# A three-helix minibinder on the regulator GbsR

The starting design is a 69-residue, three-helix minibinder that lays its third helix across GbsR, a DNA-binding transcriptional regulator of the MarR family.

Target: MTADPDELHAYIERFTGVLTDSGFPRMPARVFVALMTSESGRLTAAELADTLQISPAAVSGAVRYLTQFQLVGREREPGSRRDRYRVFDQVWREAMLNRDFVLGRWQNALAEGVHLLGEGSAASARLGESLHFFTFLRRELPALLERYHREREAALDDGAAQLGAVQPSQPGRTNPDS

Starting design: SDEEEVEEVAEELKELTRQFGRAMGKSEEEIEELVRKGVKGMRKHARNRKEALFFLFLFIFFNFFLPLQ

Structure prediction before any mutation:
């Protein structure tokens, strides 16, 4: 199943724009999309530089950002001195779960502080407000992701006959409904 | 309509951005600038509810969730 090259290029540009307009830095976004759309799913820094027509230094900065935030993994081939980079399967779920673990530790520490200081203190009240926020955050972001997945699954069922089009791992119906 | 659906999700973006922004200690001025950027980006890129929800997830994720490390 192969997308038309012009449609693929247009998709790459649009997806990069979606990421950057969502707050993702530009060069990391370009590298991320190149990895997502590659046939192998795994590219070396040299392959990324060639594909994107950018310097090795620009690739290095972008992959550092992507690996720092656990959006991309670095793999070393056995017997090779070259690293390959790959977007994780379920990248958005994995990145969310990594942050959720940190938020959980903060939530636990805040709950302990509220208990230790007891009701009625100003400090306990401040910790309690923070606890409510982190509880809300930990509930709402996964709920949003689950809404997205349910609607994506429904769209994929409807679009099973359209398997010739490039599809991101995220929802991407390009045809307007009306 | 699809336009109405996108606008419904844009209202969710505004509400969530304000809630998260205040909780993270951002000024009201910073929050409203972020709201304007988010709504503009959603209207630019999303043509239906599914695309708007995708944009909303990315927007909240990149601006509020990812930096928590």
């Amino acid at each position: 199943m192969t997308a038309d090259p012009d449609e693929l290029h247009a998709y790459i540009e649009r997806f990069t724009g979606v990421l950057t307009d969502s707050g993702f830095p530009r060069m990391p976004a370009r590298v991320f999309v190149a990895l997502m759309t590659s046939e192998s799913g795994r590219l070396t820094a040299a392959e990324l530089a060639d594909t994107l027509q950018i310097s090795p230094a620009a690739v290095s900065g972008a992959v550092r950002y992507l690996t720092q935030f656990q959006l991309v993994g670095r793999e070393r081939e056995p017997g090779s001195r070259r690293d390959r980079y790959r977007v994780f399967d379920q990248v958005w779920r994995e990145a969310m779960l990594n942050r959720d673990f940190v938020l959980g530790r903060w939530q636990n520490a805040l709950a302990e502080g509220v208990h230790l200081l007891g009701e009625g203190s100003a400090a306990s009240a401040r910790l309690g407000e923070s606890l409510h926020f982190f509880t809300f955050l930990r509930r709402e972001l996964p709920a949003l992701l689950e809404r997205y997945h349910r609607e994506r699954e429904a769209a994929l069922d409807d679009g099973a006959a359209q398997l010739g089009a490039v599809q991101p791992s995220q929802p991407g119906r390009t045809n307007p409904d009306s | 309509s699809d336009e109405e659906e996108v606008e419904e999700v844009a209202e969710e973006l505004k509400e969530l951005t304000r809630q998260f922004g205040r909780a993270m200690g951002k000024s009201e001025e910073e929050i409203e600038e972020l709201v304007r950027k988010g709504v503009k980006g959603m209207r630019k890129h999303a043509r239906n509810r599914k695309e708007a929800l995708f944009f909303l997830f990315l927007f909240i994720f990149f601006n509020f969730f990812l930096p928590l490390q």

Binder helix 3 is rich in phenylalanine and leucine, and covers target S22, W92 and the stretch from L137 to Y148. Helix 1 leans on target F133 and F136, while helix 2 brings K44 and H45 up to target D21. All the structures and binding outcomes here come from computation, and none has been measured. Each step is compared with the baseline, the best design up to that point.

## Along helix 3

Step 1 combines D2E, L56W and F62Y. What they do, basically, is cut predicted binding sharply. Binder D2 has no stable contact, L56 rests on target L144, and F62 fits against target S22, G23, F24 and W92. The variant cannot be placed with confidence, so there are no new contacts to read. Added bulk at 56 or a hydroxyl at 62 could be responsible, but this step cannot separate them.

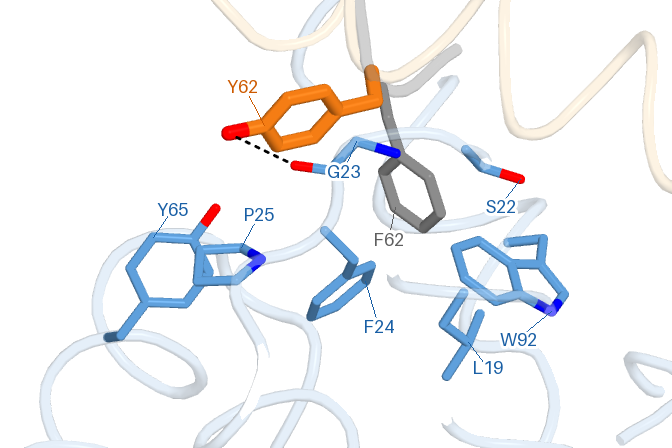
F62Y near target S22, G23, F24 and W92, with the old side chain gray, the new one orange and target residues blue. Dashes in these pictures mark polar contacts in a single prediction; the text counts only contacts that most of the models share.

Step 2 pairs K50R with F57W, and the predicted binding outlook is likely neutral. Binder position 50 moves from target A155 to Y148 and R152. W57 keeps the phenylalanine's contacts with target W92, L141, L144 and L145, adds M96, and hydrogen-bonds to the L141 backbone. There seems to be room for a larger aromatic, but the pair brings no net gain and is not kept.

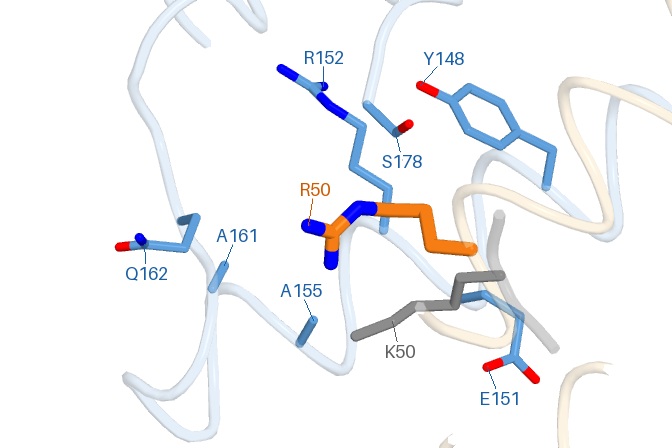
K50R near target Y148, E151, R152 and A155.

Step 3 makes E51L and L53M. Predicted binding afterwards is, tentatively, unchanged. Binder E51 only grazes target R173 and T174, and leucine there finds no lasting partner. Residue 53 trades target E151 for Y148. The pose shifts, and binder L68 and Q69 gain backbone hydrogen bonds to target R99 and W106, though Q69 loses its packing on R99. The starting design remains the baseline.

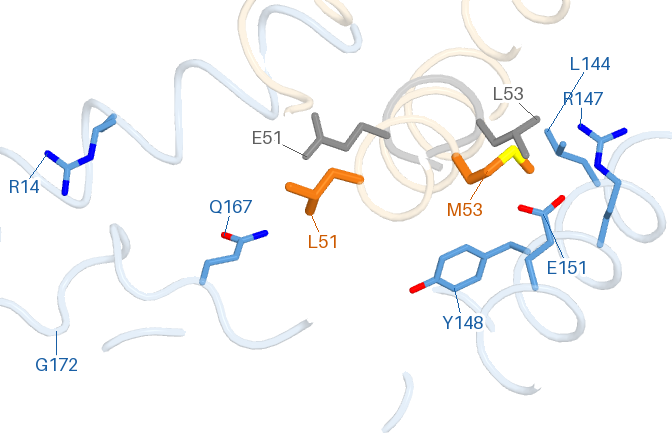
L53M and E51L near target R147, Y148 and E151.

Step 4 pairs D2P with K50R. What this does, in the model, is boost binding. Binder R50 again leaves target A155 for Y148 and R152, where its flat guanidinium group may suit the tyrosine ring. Binder L53 picks up target R147, and L68 gains a backbone hydrogen bond to R99. Position 2 stays off the interface, though proline may favor the start of helix 1. Neither mutation is tested alone, so they share the credit, and both enter the baseline.

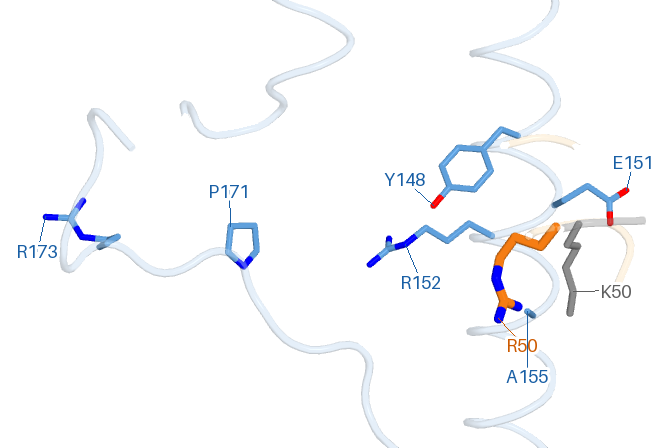
K50R beside target Y148, E151, R152 and A155.

## The aromatic face of helix 3

Step 5 brings M24E, E51W and F62H, and the computed outlook is strongly negative. In the baseline, binder M24 packs against target F133, E51 has no regular partner, and F62 occupies the site between target S22 and W92. No reliable pose emerges. Putting polar groups into two nonpolar contacts is a plausible cause.

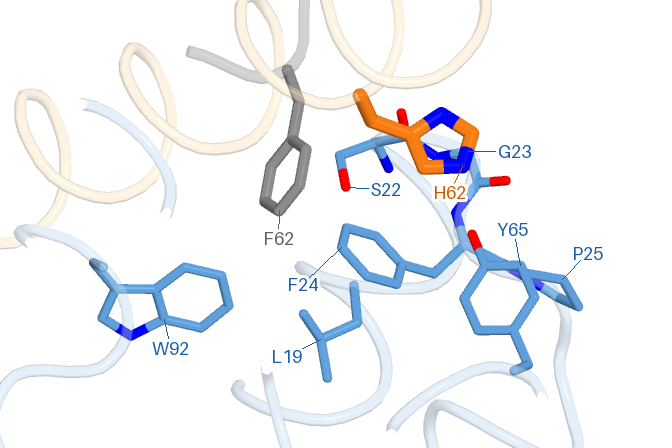
F62H near target S22, G23, F24 and W92.

Step 6 is F55K alone. Predicted binding after it is greatly reduced. Binder F55 lies over target D21 and S22, and one might expect lysine to pair with the aspartate, yet the model finds no convincing complex. The ring probably supplies a broad packing surface that a flexible, charged chain cannot, even over polar residues.

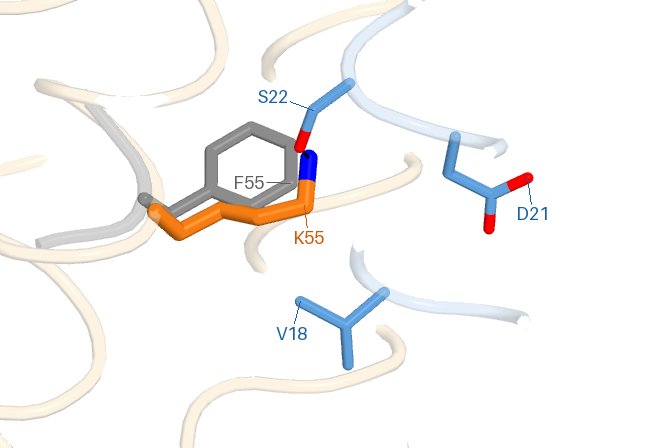
F55K near target V18, D21 and S22.

Step 7 combines E12F, F57V and F64H. What they do is lower expected binding steeply. Binder E12 can no longer make its salt bridge to target R147, and valine is probably too short to span target W92, L141, L144 and L145 as F57 does. F64 only brushes target F133 and L137. With no trustworthy pose, the loss cannot be assigned to any one mutation.

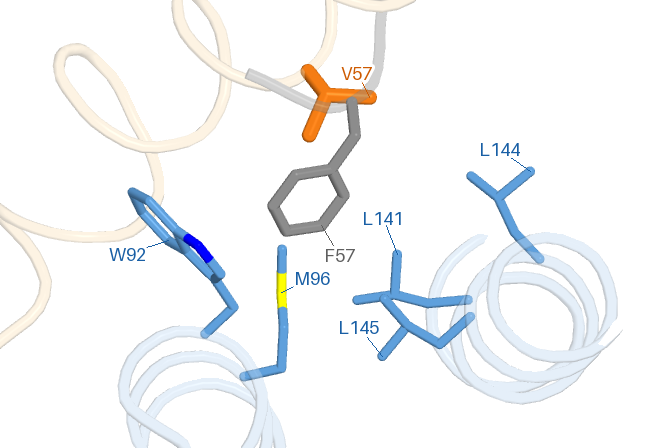
F57V near target W92, M96, L141, L144 and L145.

Step 8 takes F62Y by itself, and the modelled outlook is strongly negative. One added hydroxyl on the ring that meets target S22, G23, F24 and W92 is enough to leave the pose uncertain. I infer a snug site that cannot accommodate the extra atom or satisfy its hydrogen bonding. This mutation could account for step 1, although that does not clear L56W.

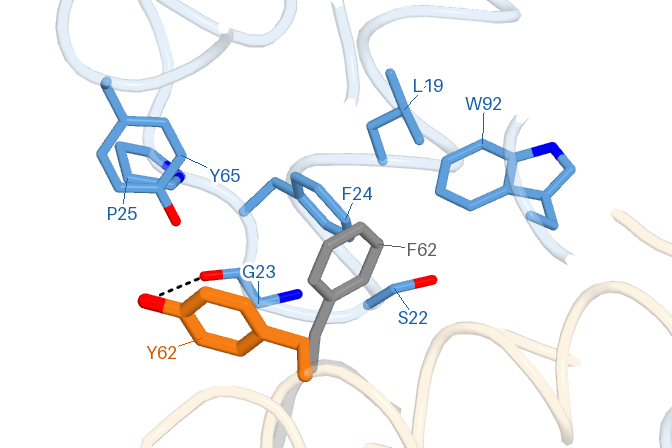
F62Y beside target L19, S22, G23, F24 and W92.

Step 9 makes F55N and F57D. Predicted binding afterwards is far weaker. The binder gives up both the ring over target D21 and S22 and the ring among W92 and the leucines, and no dependable pose remains. Aspartate would be costly to bury in such hydrocarbon surroundings, and asparagine covers much less surface than phenylalanine.

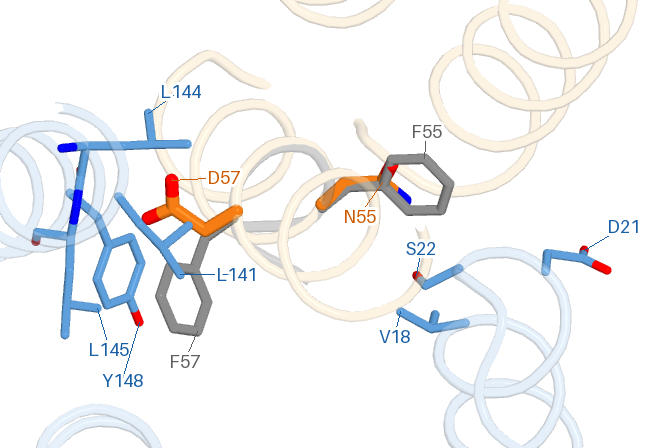
F57D and F55N laid onto the baseline pose, near target D21, S22, L141, L144 and L145.

## The C-terminal end and the helix 2 side

Step 10 combines N63K, L66W and L68Y. What they do, by prediction, is weaken binding severely. In the baseline, binder N63 hydrogen-bonds to the backbone of target S22, and L66 touches target F69 and R99. L68 sits among target L103, F133, F134 and L137, its backbone bonded to R99. The variant has no well-defined placement. A disrupted hydrogen bond or crowding by the larger rings could each explain that.

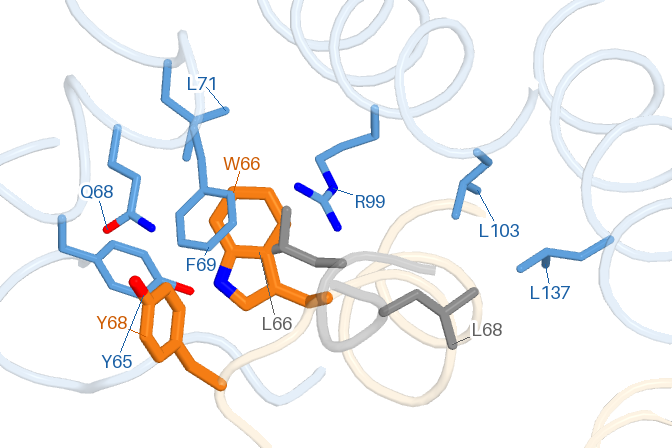
L68Y and L66W laid onto the baseline pose, near target F69, R99, L103 and L137.

Step 11 is F65L, and the predicted outlook is positive. Binder F65 touches target M96, R99, D100, L103, L137 and L141. Leucine retains R99, L103 and L141, and neighboring binder F61 now reaches R99. The mutated residue touches less and yet the design improves, which suggests that a smaller hydrophobe lets this end of the helix settle better. F65L joins the baseline.

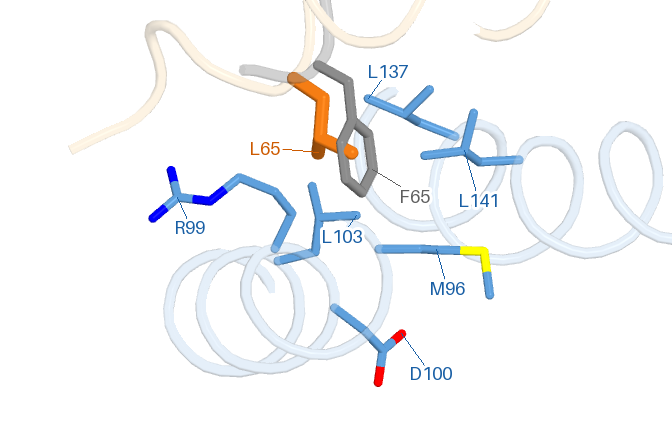
F65L near target M96, R99, L103, L137 and L141.

Step 12 makes H45L, E51L and F62L. Computed binding afterwards is much reduced. Binder H45 packs against target G17, V18 and D21, with hydrogen bonds to D21 and the G17 backbone that a leucine side chain cannot make. Leucine at 62 may also underfill the site beside target W92. The pose is unresolved, but these two look likelier causes than E51L, which lies off the interface and was tolerated in step 3.

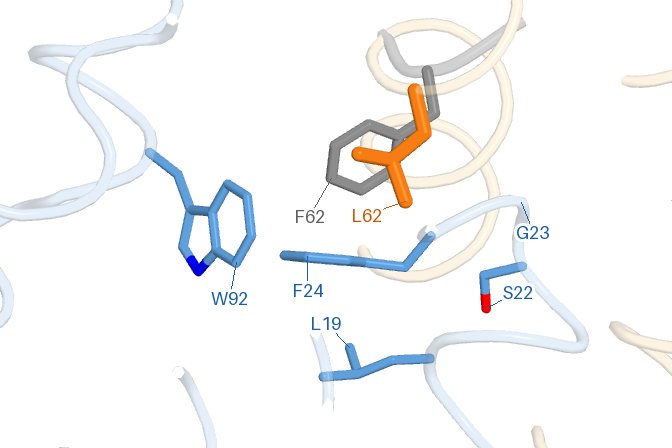
F62L near target L19, S22, G23, F24 and W92.

Step 13 is R47K. What it does, basically, is leave predicted binding as it was. Neither side chain holds a contact with the target from this binder loop, and the charge is conserved. The baseline keeps R47.

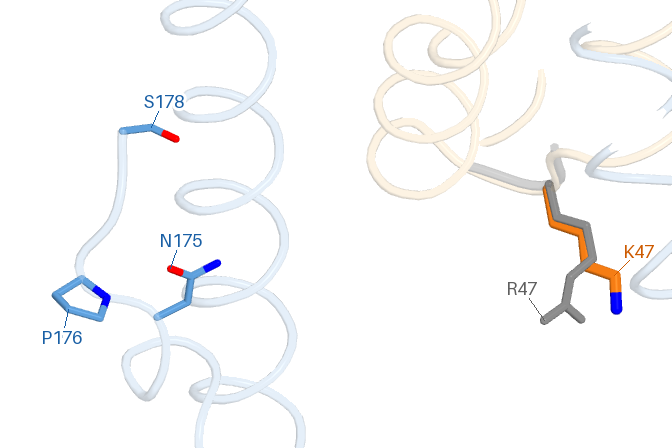
R47K with target N175, P176 and S178.

## Helix 1 and the surface around target W92

Step 14 combines V9A, F20G and A23V, and the modelled outlook is positive. Binder position 9 stays away from the target. F20 gives up target F136 and L137, leaving a glycine that just skims F133, while V23 extends the alanine's contact with F133 to S130 and F134. Binder M24 also reaches F134, and R22 forms a salt bridge with target E129.

There are costs: binder E12 loses its salt bridge to target R147, binder R49 comes near that same positive charge, and some packing by R49 and L53 goes. Removing the ring may let helix 1 reseat around the valine, but no mutation is isolated. All three are carried forward.

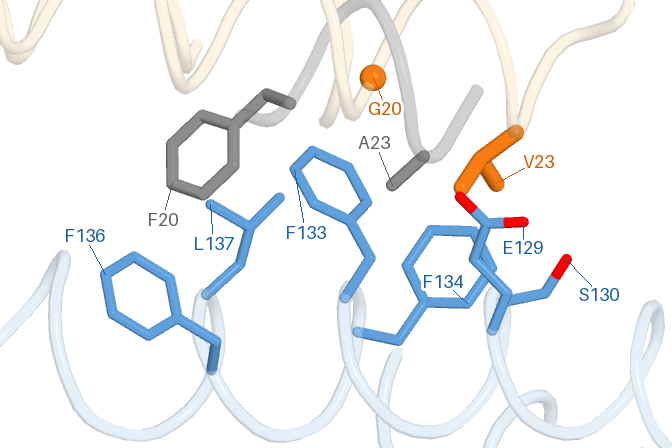
A23V and F20G near target S130, F133, F134, F136 and L137.

Step 15 makes R22E and F57I. Predicted binding afterwards is down by a wide margin. Reversing the charge at binder 22 removes the salt bridge with target E129. I57 still touches target L144 and L145 but loses W92, M96 and L141, presumably for lack of reach. Binder M24 also slips off target F134, and L65 off M96. Either mutation could contribute, and neither is kept.

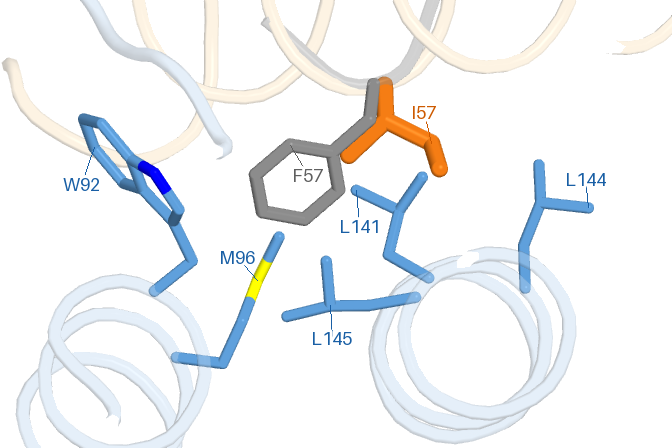
F57I near target W92, M96, L141, L144 and L145.

Step 16 is L58F. What it does is reduce expected binding. Both side chains pack against target W92, but binder F54 now loses its own contact with that tryptophan, and Q69 loses a backbone hydrogen bond to target R105. The larger ring probably nudges its neighbors out of place, so L58 stays.

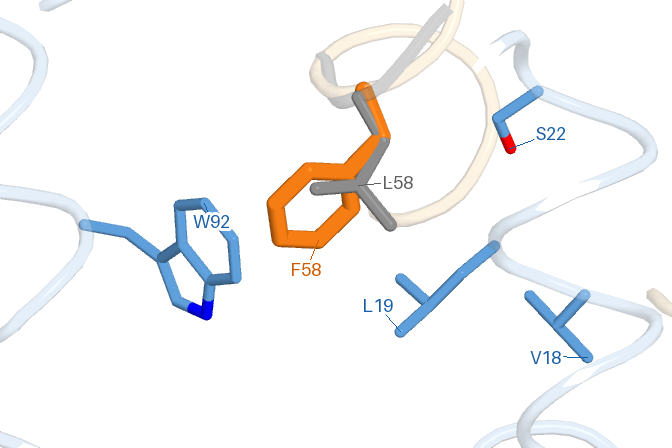
L58F near target V18, L19, S22 and W92.

## What GbsR asks of a binder

The best design overall comes from step 14 and carries D2P, V9A, F20G, A23V, K50R and F65L. It is predicted to bind far better than the start, with a confidently modelled interface.

Final design: SPEEEVEEAAEELKELTRQGGRVMGKSEEEIEELVRKGVKGMRKHARNRREALFFLFLFIFFNFLLPLQ

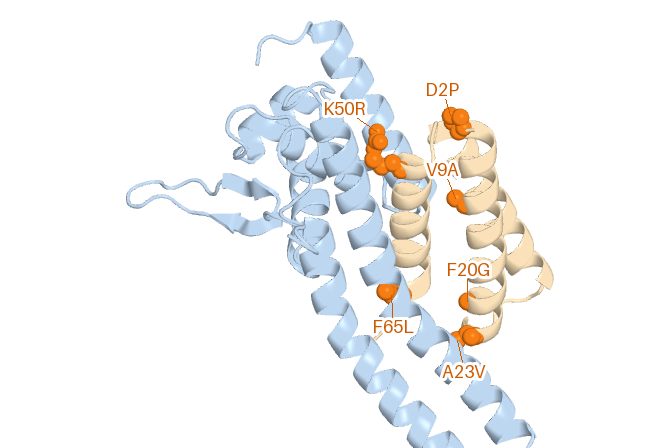
The final complex, with the target pale blue, the binder pale orange and side chains that differ from the start as orange spheres.

The predictions favor a hydrophobic helix 3 with side chains sized to each site. They want phenylalanine at binder 62, against target S22, G23, F24 and W92, and at 55, over D21 and S22. Position 57 seems to need a large aromatic to span target W92 and L141 to L145, though it is only ever changed alongside other residues. At 58 and 65, leucine does better than phenylalanine.

Around that core, with less direct evidence, the models favor binder R50 against target Y148, G20 and V23 by target F133, and R22 paired with E129. They also retain the hydrogen bonds from binder H45 to target G17 and D21, and from N63 to the S22 backbone. The things to avoid are a hydroxyl at 62, charged or small polar replacements for the rings at 55 and 57, and extra bulk at 58.